User: What chemical problem does this site on ribosome recycling factor, from Gammaproteobacteria, pose for an 80-residue minibinder?

Target: MFDIQLNSFVRRVEQTDELKALIKSSGAKLSRKGRSRNWRLQGNWQQFEVIIQHAHMKDEPSWQWVIEKLSTYKPKPKMEELVSIVRLSPAITLQKLIAQTDCTLVEARKAFDIAAWE

Starting binder: QEEEEKEEELRRKFVELAEELKKKYGISTSYVYSMERLVREGESEKEILEVLEEEAEEYGLSKDQIKIVLEYIKELRKSQ

In silico complex, binder last:
């Protein structure tokens, strides 16, 4: 369960009701901190991933700061996931794998070694 | 209709401002652009600075960088 502060949320986001509805539909909890302008978003990564995926389809620039905050909670991929990406993406480089998955250099190199075994 | 055109111009100018701040100072474009609605709605410099400061630690911004962003926003408003 993650707890994210969305400072001045309503004032900084276009189509606020649509984004609120998206957050609510994901199962995450969105609440106002008392009577302040600041909001609180509580959820797990599965819920955040749903929000991020649907928010990208909207292509609303004012939502990007919220998307970036949620994206920082992306769990590190398991080794099996890294190996699968390497096998399915023949043109992928070490740098691209790291950028896409946020794994360490050690993890990326190990995934390439394992993928090459076959 | 005239108001919609002013809003579109401000949004475009804010994108340009955000990209310039990223290029010159390495400041996140999303940090800068998230202030666009506050500026468009006519919020005071005090209110804008308050939000800039509240968000700054998450983005790793120094007080000097916050001041730079505020000055760029002030210049943008003068060109309106």
């Amino acid at each position: 369960m993650f707890d994210i502060q969305l400072n001045s949320f309503v004032r900084r986001v276009e189509q606020t009701d649509e984004l609120k509805a998206l957050i609510k539909s994901s199962g995450a909890k969105l609440s106002r901190k008392g009577r302040s302008r600041n909001w609180r978003l509580q959820g797990n990564w599965q819920q955040f991933e749903v929000i991020i995926q649907h928010a990208h389809m909207k292509d609303e620039p004012s939502w990007q700061w919220v998307i970036e905050k949620l994206s920082t909670y992306k769990p590190k991929p398991k080794m099996e996931e890294l190996v699968s990406i390497v096998r399915l993406s023949p043109a992928i480089t070490l740098q691209k794998l790291i950028a896409q998955t946020d794994c360490t250099l050690v993890e990326a190199r190990k995934a390439f070694d394992i993928a090459a075994w076959e | 209709q005239e108001e919609e055109e002013k809003e579109e111009e401000l949004r475009r100018k804010f994108v340009e401002l955000a990209e310039e701040l990223k290029k010159k100072y390495g400041i996140s474009t999303s940090y800068v652009y998230s202030m666009e609605r506050l500026v468009r709605e006519g919020e005071s410099e005090k209110e804008i600075l308050e939000v800039l400061e509240e968000e700054a630690e998450e983005y790793g911004l120094s007080k000097d960088q916050i001041k730079i962003v505020l000055e760029y926003i002030k210049e943008l408003r003068k060109s309106q």

Model: The surface mixes positive and negative charges with a few nonpolar groups. Charged side chains give up water reluctantly, so a binder that covers them must offer suitable partners. All structures and outcomes here are computed rather than measured, each effect resting on a model's assessment of the predicted interface. The starting binder has no reliably predicted position on the target. Each round is compared with the baseline, the best design so far.

User: Is R40W/E43R predicted to bind worse than the baseline?

Model: Yes, worse. The binder gains an aromatic ring in helix 2 and reverses a charge in the following loop. Neither version docks convincingly, so there are no contacts to explain the drop.

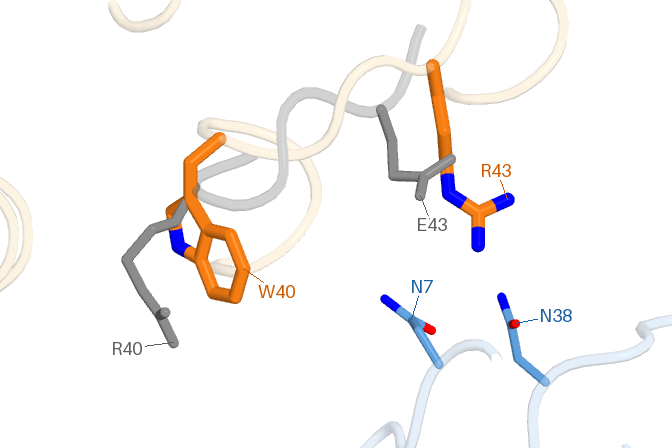
R40W/E43R near target N7 and N38, with the old binder laid onto the new pose, old side chains in gray, new ones in orange and target residues in blue. These views use one predicted model apiece and draw its polar contacts as dashes; the text goes by what most predictions agree on, which may be fewer bonds.

User: Should R37F/E54W bind less or more avidly?

Model: Less avidly, by prediction. Two charged residues, in binder helices 2 and 3, become aromatic. The added nonpolar surface yields no dependable placement.

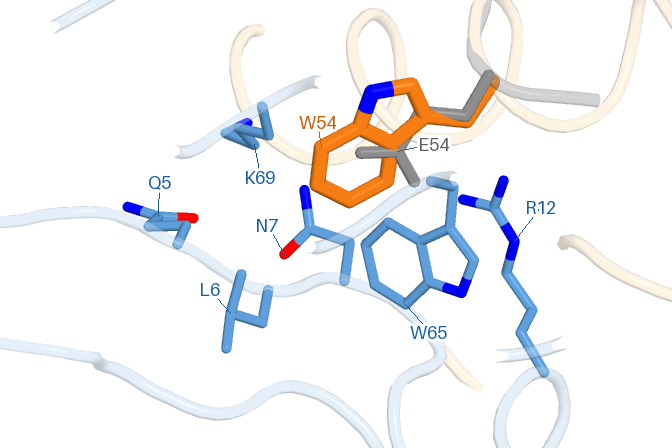
E54W near target N7, R12, W65 and K69, with the old binder laid onto the new pose.

User: Suppose S34I goes in. What happens to binding?

Model: Predicted binding decreases. A small hydroxyl side chain in binder helix 2 gives way to a branched hydrocarbon, and the complex remains too uncertain to say why that hurts.

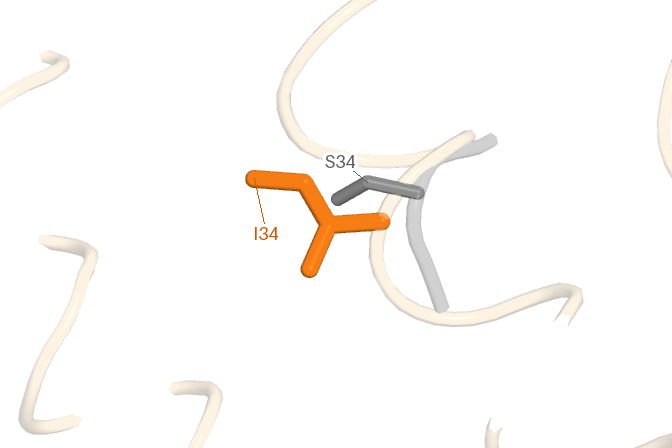
S34I, with the old binder laid onto the new pose and no target residue close enough to draw.

User: How would Y33T/E55Q change the interaction?

Model: It is expected to weaken it. The binder loses a ring in helix 2 and a negative charge in helix 3, still without settling on the target.

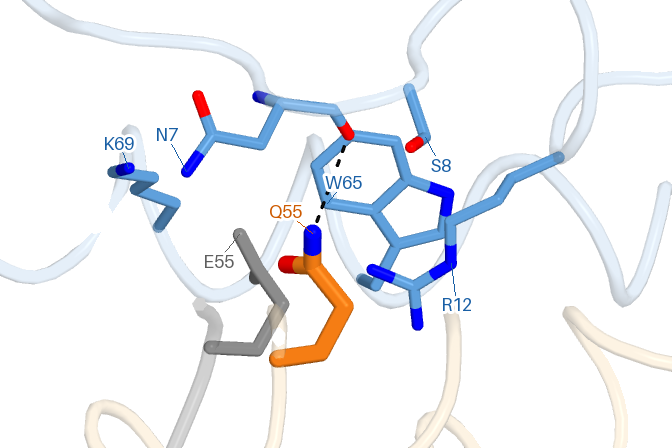
E55Q with target N7, S8, R12, W65 and K69.

User: For Y33Q/E43A, which way does binding move?

Model: Downward, in the model. An amide replaces that same ring and the loop loses a carboxylate. No trustworthy contacts emerge to interpret.

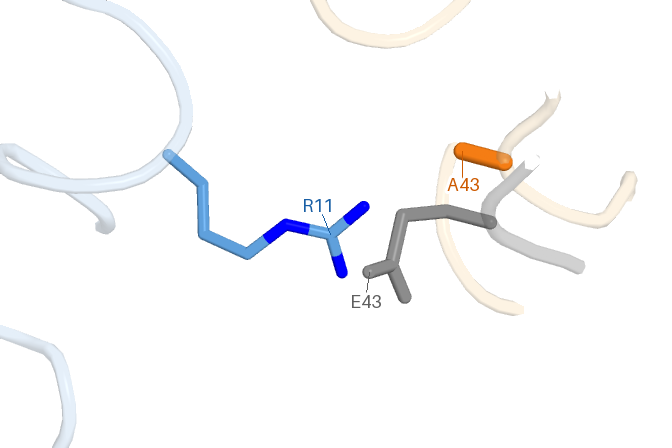
E43A with target R11.

User: Is S34D/E58D worse than the baseline?

Model: Yes, predicted binding is worse. Binder helix 2 gains an acid and one in helix 3 is shortened, but the docking stays unresolved.

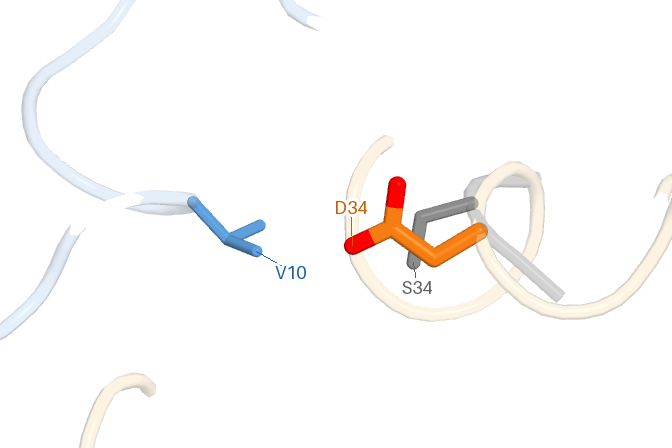
S34D near target V10, with the old binder laid onto the new pose.

User: Does S34N/E55R bind less or more avidly?

Model: Less avidly, the model suggests. With an amide in helix 2 and a charge reversal in helix 3, the binder still lacks a clear position, so the starting sequence remains the baseline.

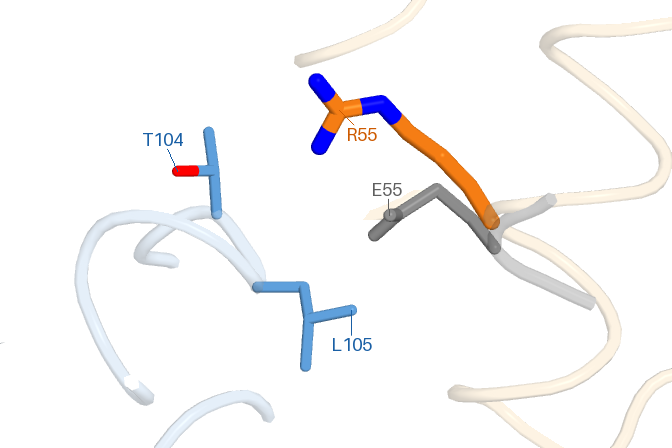
E55R near target T104 and L105, with the old binder laid onto the new pose.

User: What happens if T29K/E55L is introduced?

Model: Predicted binding increases greatly, and the binder now docks in a defined way. Its L55, in helix 3, packs against target R12, while K29, in helix 2, makes no lasting target contact. Arginine has a hydrocarbon stem and a flat face that leucine can cover, which plausibly helps. The mutations arrive together, however, so neither earns sole credit. Both are carried forward.

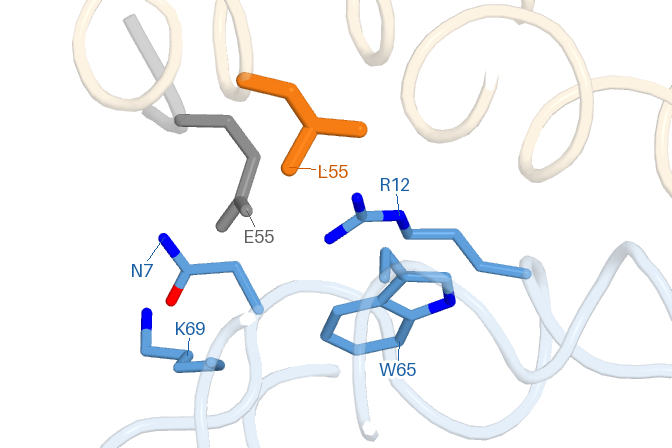
E55L with target N7, R12, W65 and K69.

User: How would R37K change the interaction?

Model: It is predicted to strengthen it, and K37 joins the baseline. Both side chains reach from binder helix 2 to hydrogen-bond with the backbone of target V10 and V13 and with T16, while lying against target R11 and E14. Since the partners are unchanged, they don't explain the gain. Perhaps lysine's compact ammonium group fits among those oxygens better than arginine's broad tip.

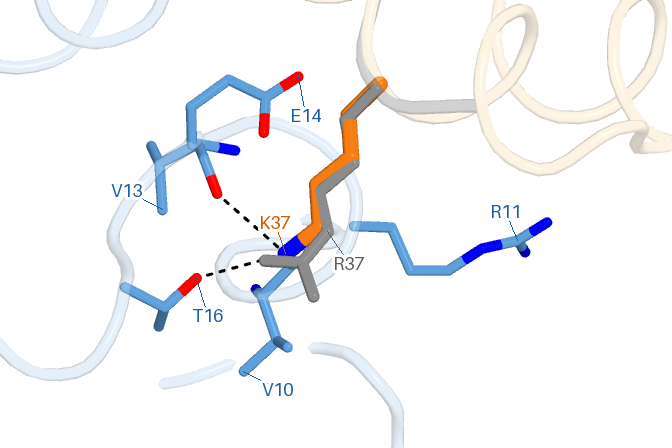
R37K with target V10, R11, V13, E14 and T16.

User: Which direction does binding take with S34Y/E54H?

Model: Sharply downward in the prediction, and the defined docking is lost. Binder S34 hydrogen-bonds to target R12 and nestles against R12 and W65, while binder E54 hydrogen-bonds to target S8. Tyrosine may be too large for the serine's space, and histidine may not replace the carboxylate's bond. Either or both could be responsible.

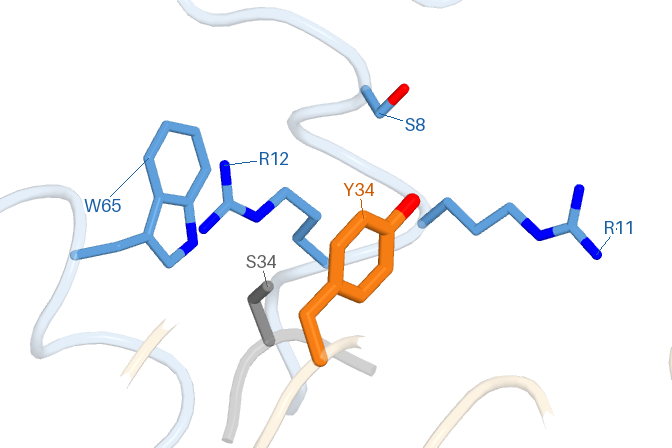
S34Y with target S8, R11, R12 and W65.

User: Is L38V/K46E worse at binding?

Model: Yes, it is predicted to be worse. At binder position 38, in helix 2, valine touches target R11 as leucine does. Position 46, in helix 3, has no steady partner with either charge. Binder E58 even gains a salt bridge to target R12, so the contacts leave the decline unexplained. Valine's shorter reach or poorer fit in helices might contribute.

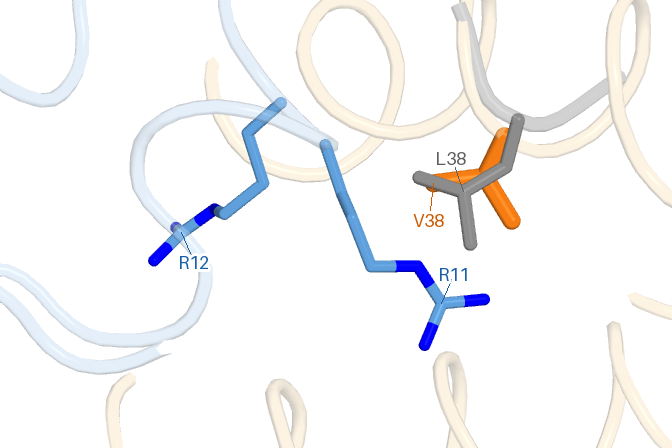
L38V with target R11 and R12.

User: Would L55W bind less or more avidly?

Model: Less avidly, as modelled. Tryptophan still rests on target R12, but binder K37 stops packing against target R11. The bulky ring may shift the binder enough to loosen a contact made by another helix.

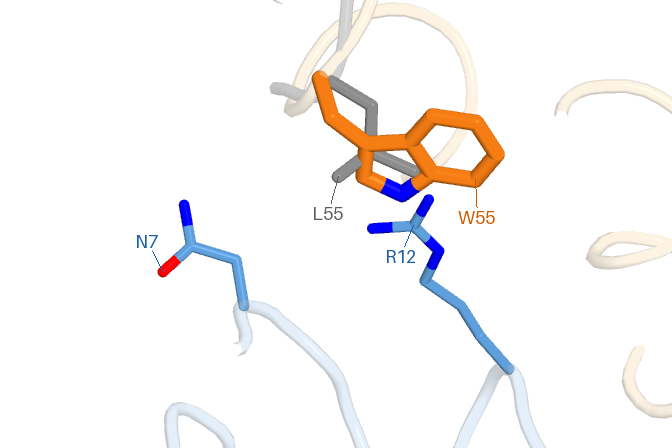
L55W with target N7 and R12.

User: Suppose E43N/L55I goes in. What follows?

Model: Predicted binding stays about the same, and the baseline stands. In the binder's loop, the salt bridge from E43 to target R11 becomes a hydrogen bond from N43. Isoleucine packs on target R12 as leucine does. Both partners stay engaged, which may be why the pair is tolerated.

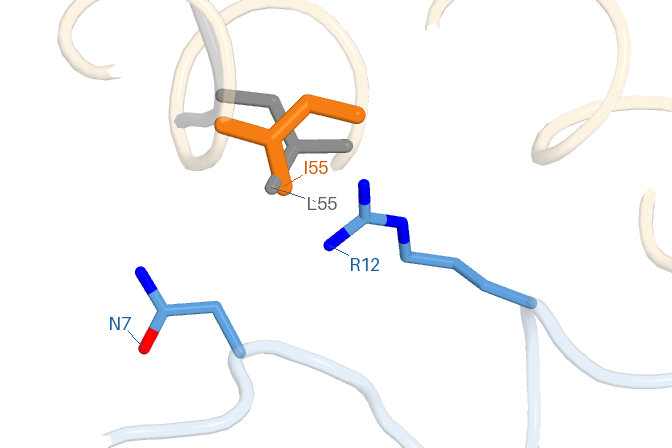
L55I with target N7 and R12.

User: How would Y33V affect the interaction?

Model: It would weaken it greatly, according to the model, leaving no reliable docking. Binder Y33, in helix 2, lies against target P61. Aromatic rings stack well on proline, and valine probably cannot supply that reach or flat surface. As a lone mutation, this ties the loss directly to position 33.

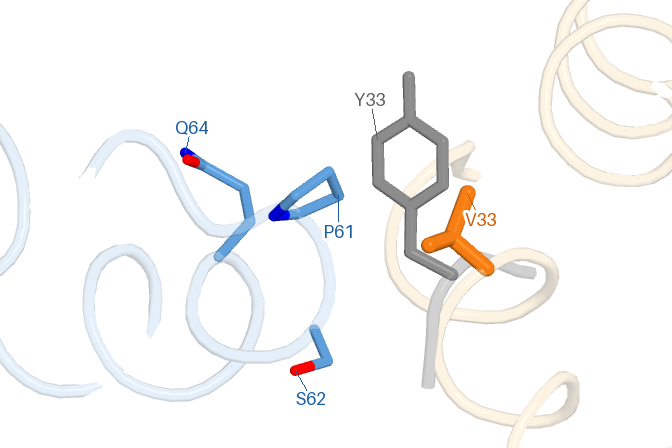
Y33V with target P61, S62 and Q64.

User: For S34P/L55F, which way does binding go?

Model: Downward, by prediction. Both new residues touch target R12, but binder position 34 loses its hydrogen bond to R12 and its contact with W65. Binder K37 and L38 no longer pack on target R11, and K37 loses its bond to T16. A new salt bridge from binder E58 to target R12 evidently falls short of compensating. Proline may distort helix 2, and phenylalanine may crowd the interface as tryptophan seems to.

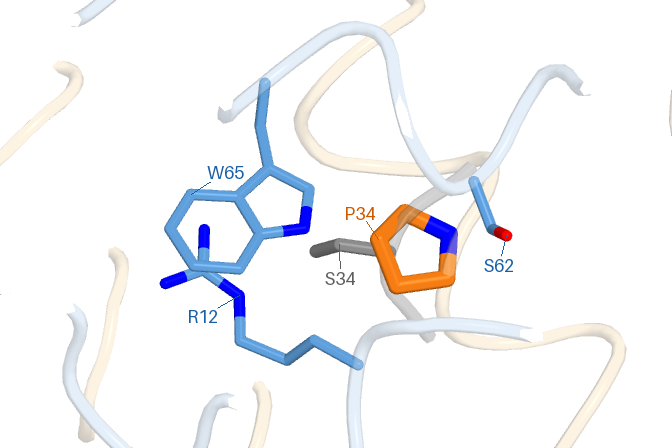
S34P with target R12, S62 and W65.

User: Is L38N/L55T worse than the baseline?

Model: No, predicted binding is comparable, and neither mutation is kept. Binder N38 trades leucine's packing for hydrogen bonds to target R11, one of them backbone to backbone. T55 still touches target R12, as binder M35 now does.

Elsewhere, binder V51 packs on target R37, whose salt bridge passes from binder E47 to E54. Binder R11 leaves target P61, and binder E43 loses its bridge to target R11. Gains and losses appear to balance, so positions 38 and 55 need not be strictly hydrophobic, at least when changed together.

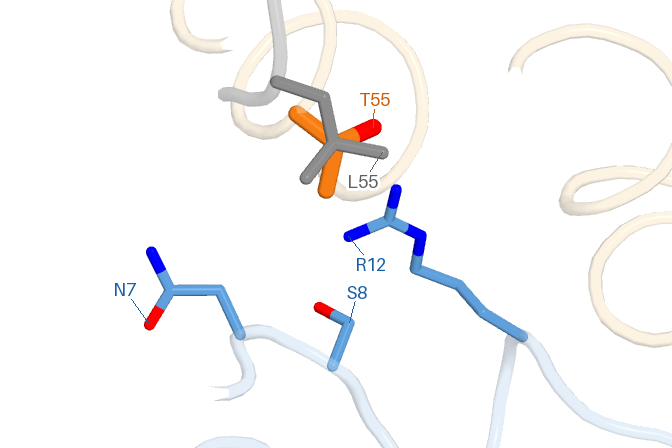
L55T with target N7, S8 and R12.

User: Should S30F/E58W bind less or more avidly?

Model: Far less avidly in the prediction, with no clear docking left. Binder S30, in helix 2, sits against target Q64 and W65 and hydrogen-bonds to E68. Binder E58, in helix 3, forms a salt bridge with target K69. The rings remove both the hydroxyl and the charge, and may also clash, though their effects cannot be separated.

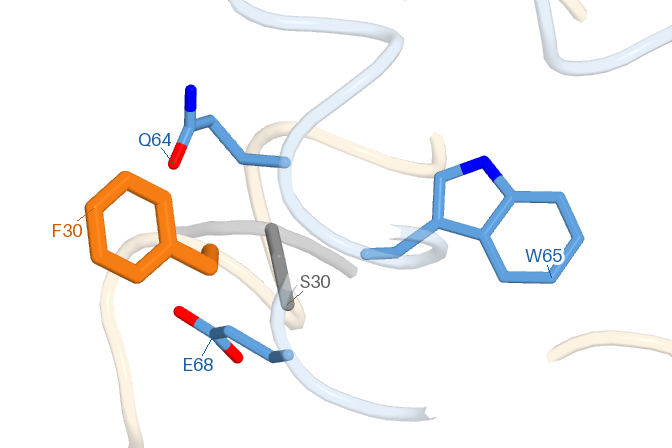
S30F with target Q64, W65 and E68.

User: What happens with E7Y/E43D?

Model: Predicted binding increases, and both mutations enter the baseline. Binder E7, in helix 1, has no steady partner, whereas Y7 packs on target E14. The shorter D43 keeps the salt bridge to target R11, although the bridge from binder E47 to target R37 is lost. Putting a ring in place of an acid near target E14 could add packing and ease repulsion, but the aspartate may contribute too.

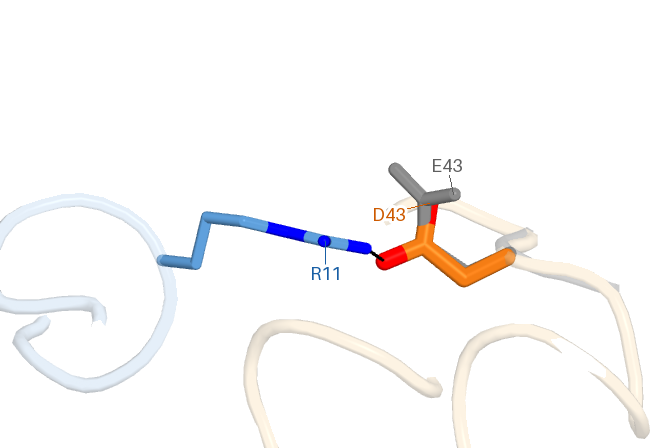
E43D with target R11.

User: How would R11K/D64E change the interaction?

Model: It is expected to weaken it greatly. Binder K11, in helix 1, keeps arginine's salt bridge to target E60 and its packing on P61. Binder position 64, in helix 4, has no steady target contact either way. Binder Y7 gains a hydrogen bond to target E60, while binder E54 loses its bond to target S8. These modest shifts don't account for so large a drop, and neither mutation can be blamed alone.

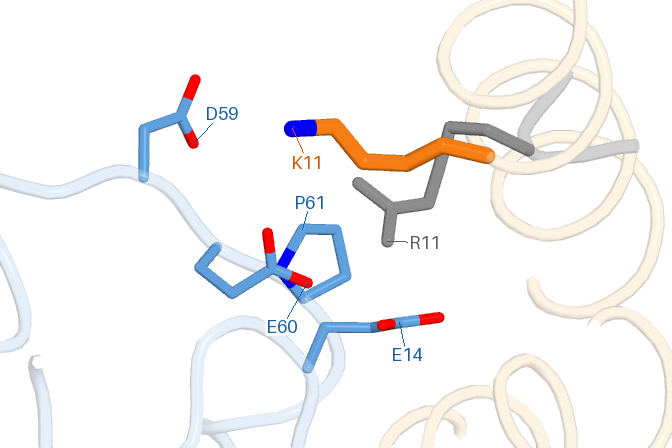
R11K with target E14, D59, E60 and P61.

User: Which design comes out best overall?

Model: The one carrying E7Y/T29K/R37K/E43D/E55L. Its interface is confidently modelled, and its predicted binding is far better than that of the start.

Final binder: QEEEEKYEELRRKFVELAEELKKKYGISKSYVYSMEKLVREGDSEKEILEVLEELAEEYGLSKDQIKIVLEYIKELRKSQ

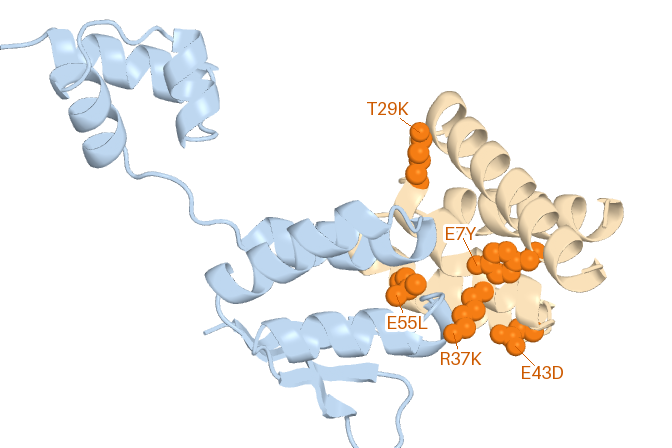
The whole final complex, with the target in pale blue, the binder in pale orange and side chains that differ from the start as orange spheres.

User: What does this target want from a binder?

Model: The predictions favor an interface centered on binder helix 2. The clearest evidence, from single mutations, supports an aromatic ring at 33 against target P61 and lysine at 37 among target V10, V13 and T16. Small serines at 30 and 34 appear to suit the space beside target W65, bonding to target E68 and R12 respectively, though that evidence comes largely from paired changes.

Around this core, they favor a modest, uncharged side chain at binder 55 against target R12. Leucine serves, and isoleucine or threonine is tolerated in the pairs tried. Target R11 takes packing from binder L38 and a salt bridge from D43, with asparagine also tolerated at either position in those pairs.

At the edges, the favored design pairs binder R11 with target E60, R40 with target E14, and E58 with target K69. Binder Y7 also packs on target E14, and binder E54 hydrogen-bonds to target S8. Binder E36 remains close to the like charge of target E14, a possible repulsion that is untested.

The predictions argue against losing the ring at 33 or placing tryptophan at 55. Less certainly, they disfavor large rings at 30, 34 or 58 and proline at 34. Even conservative swaps need checking, since R11K/D64E keeps its local contacts yet is predicted to bind far worse.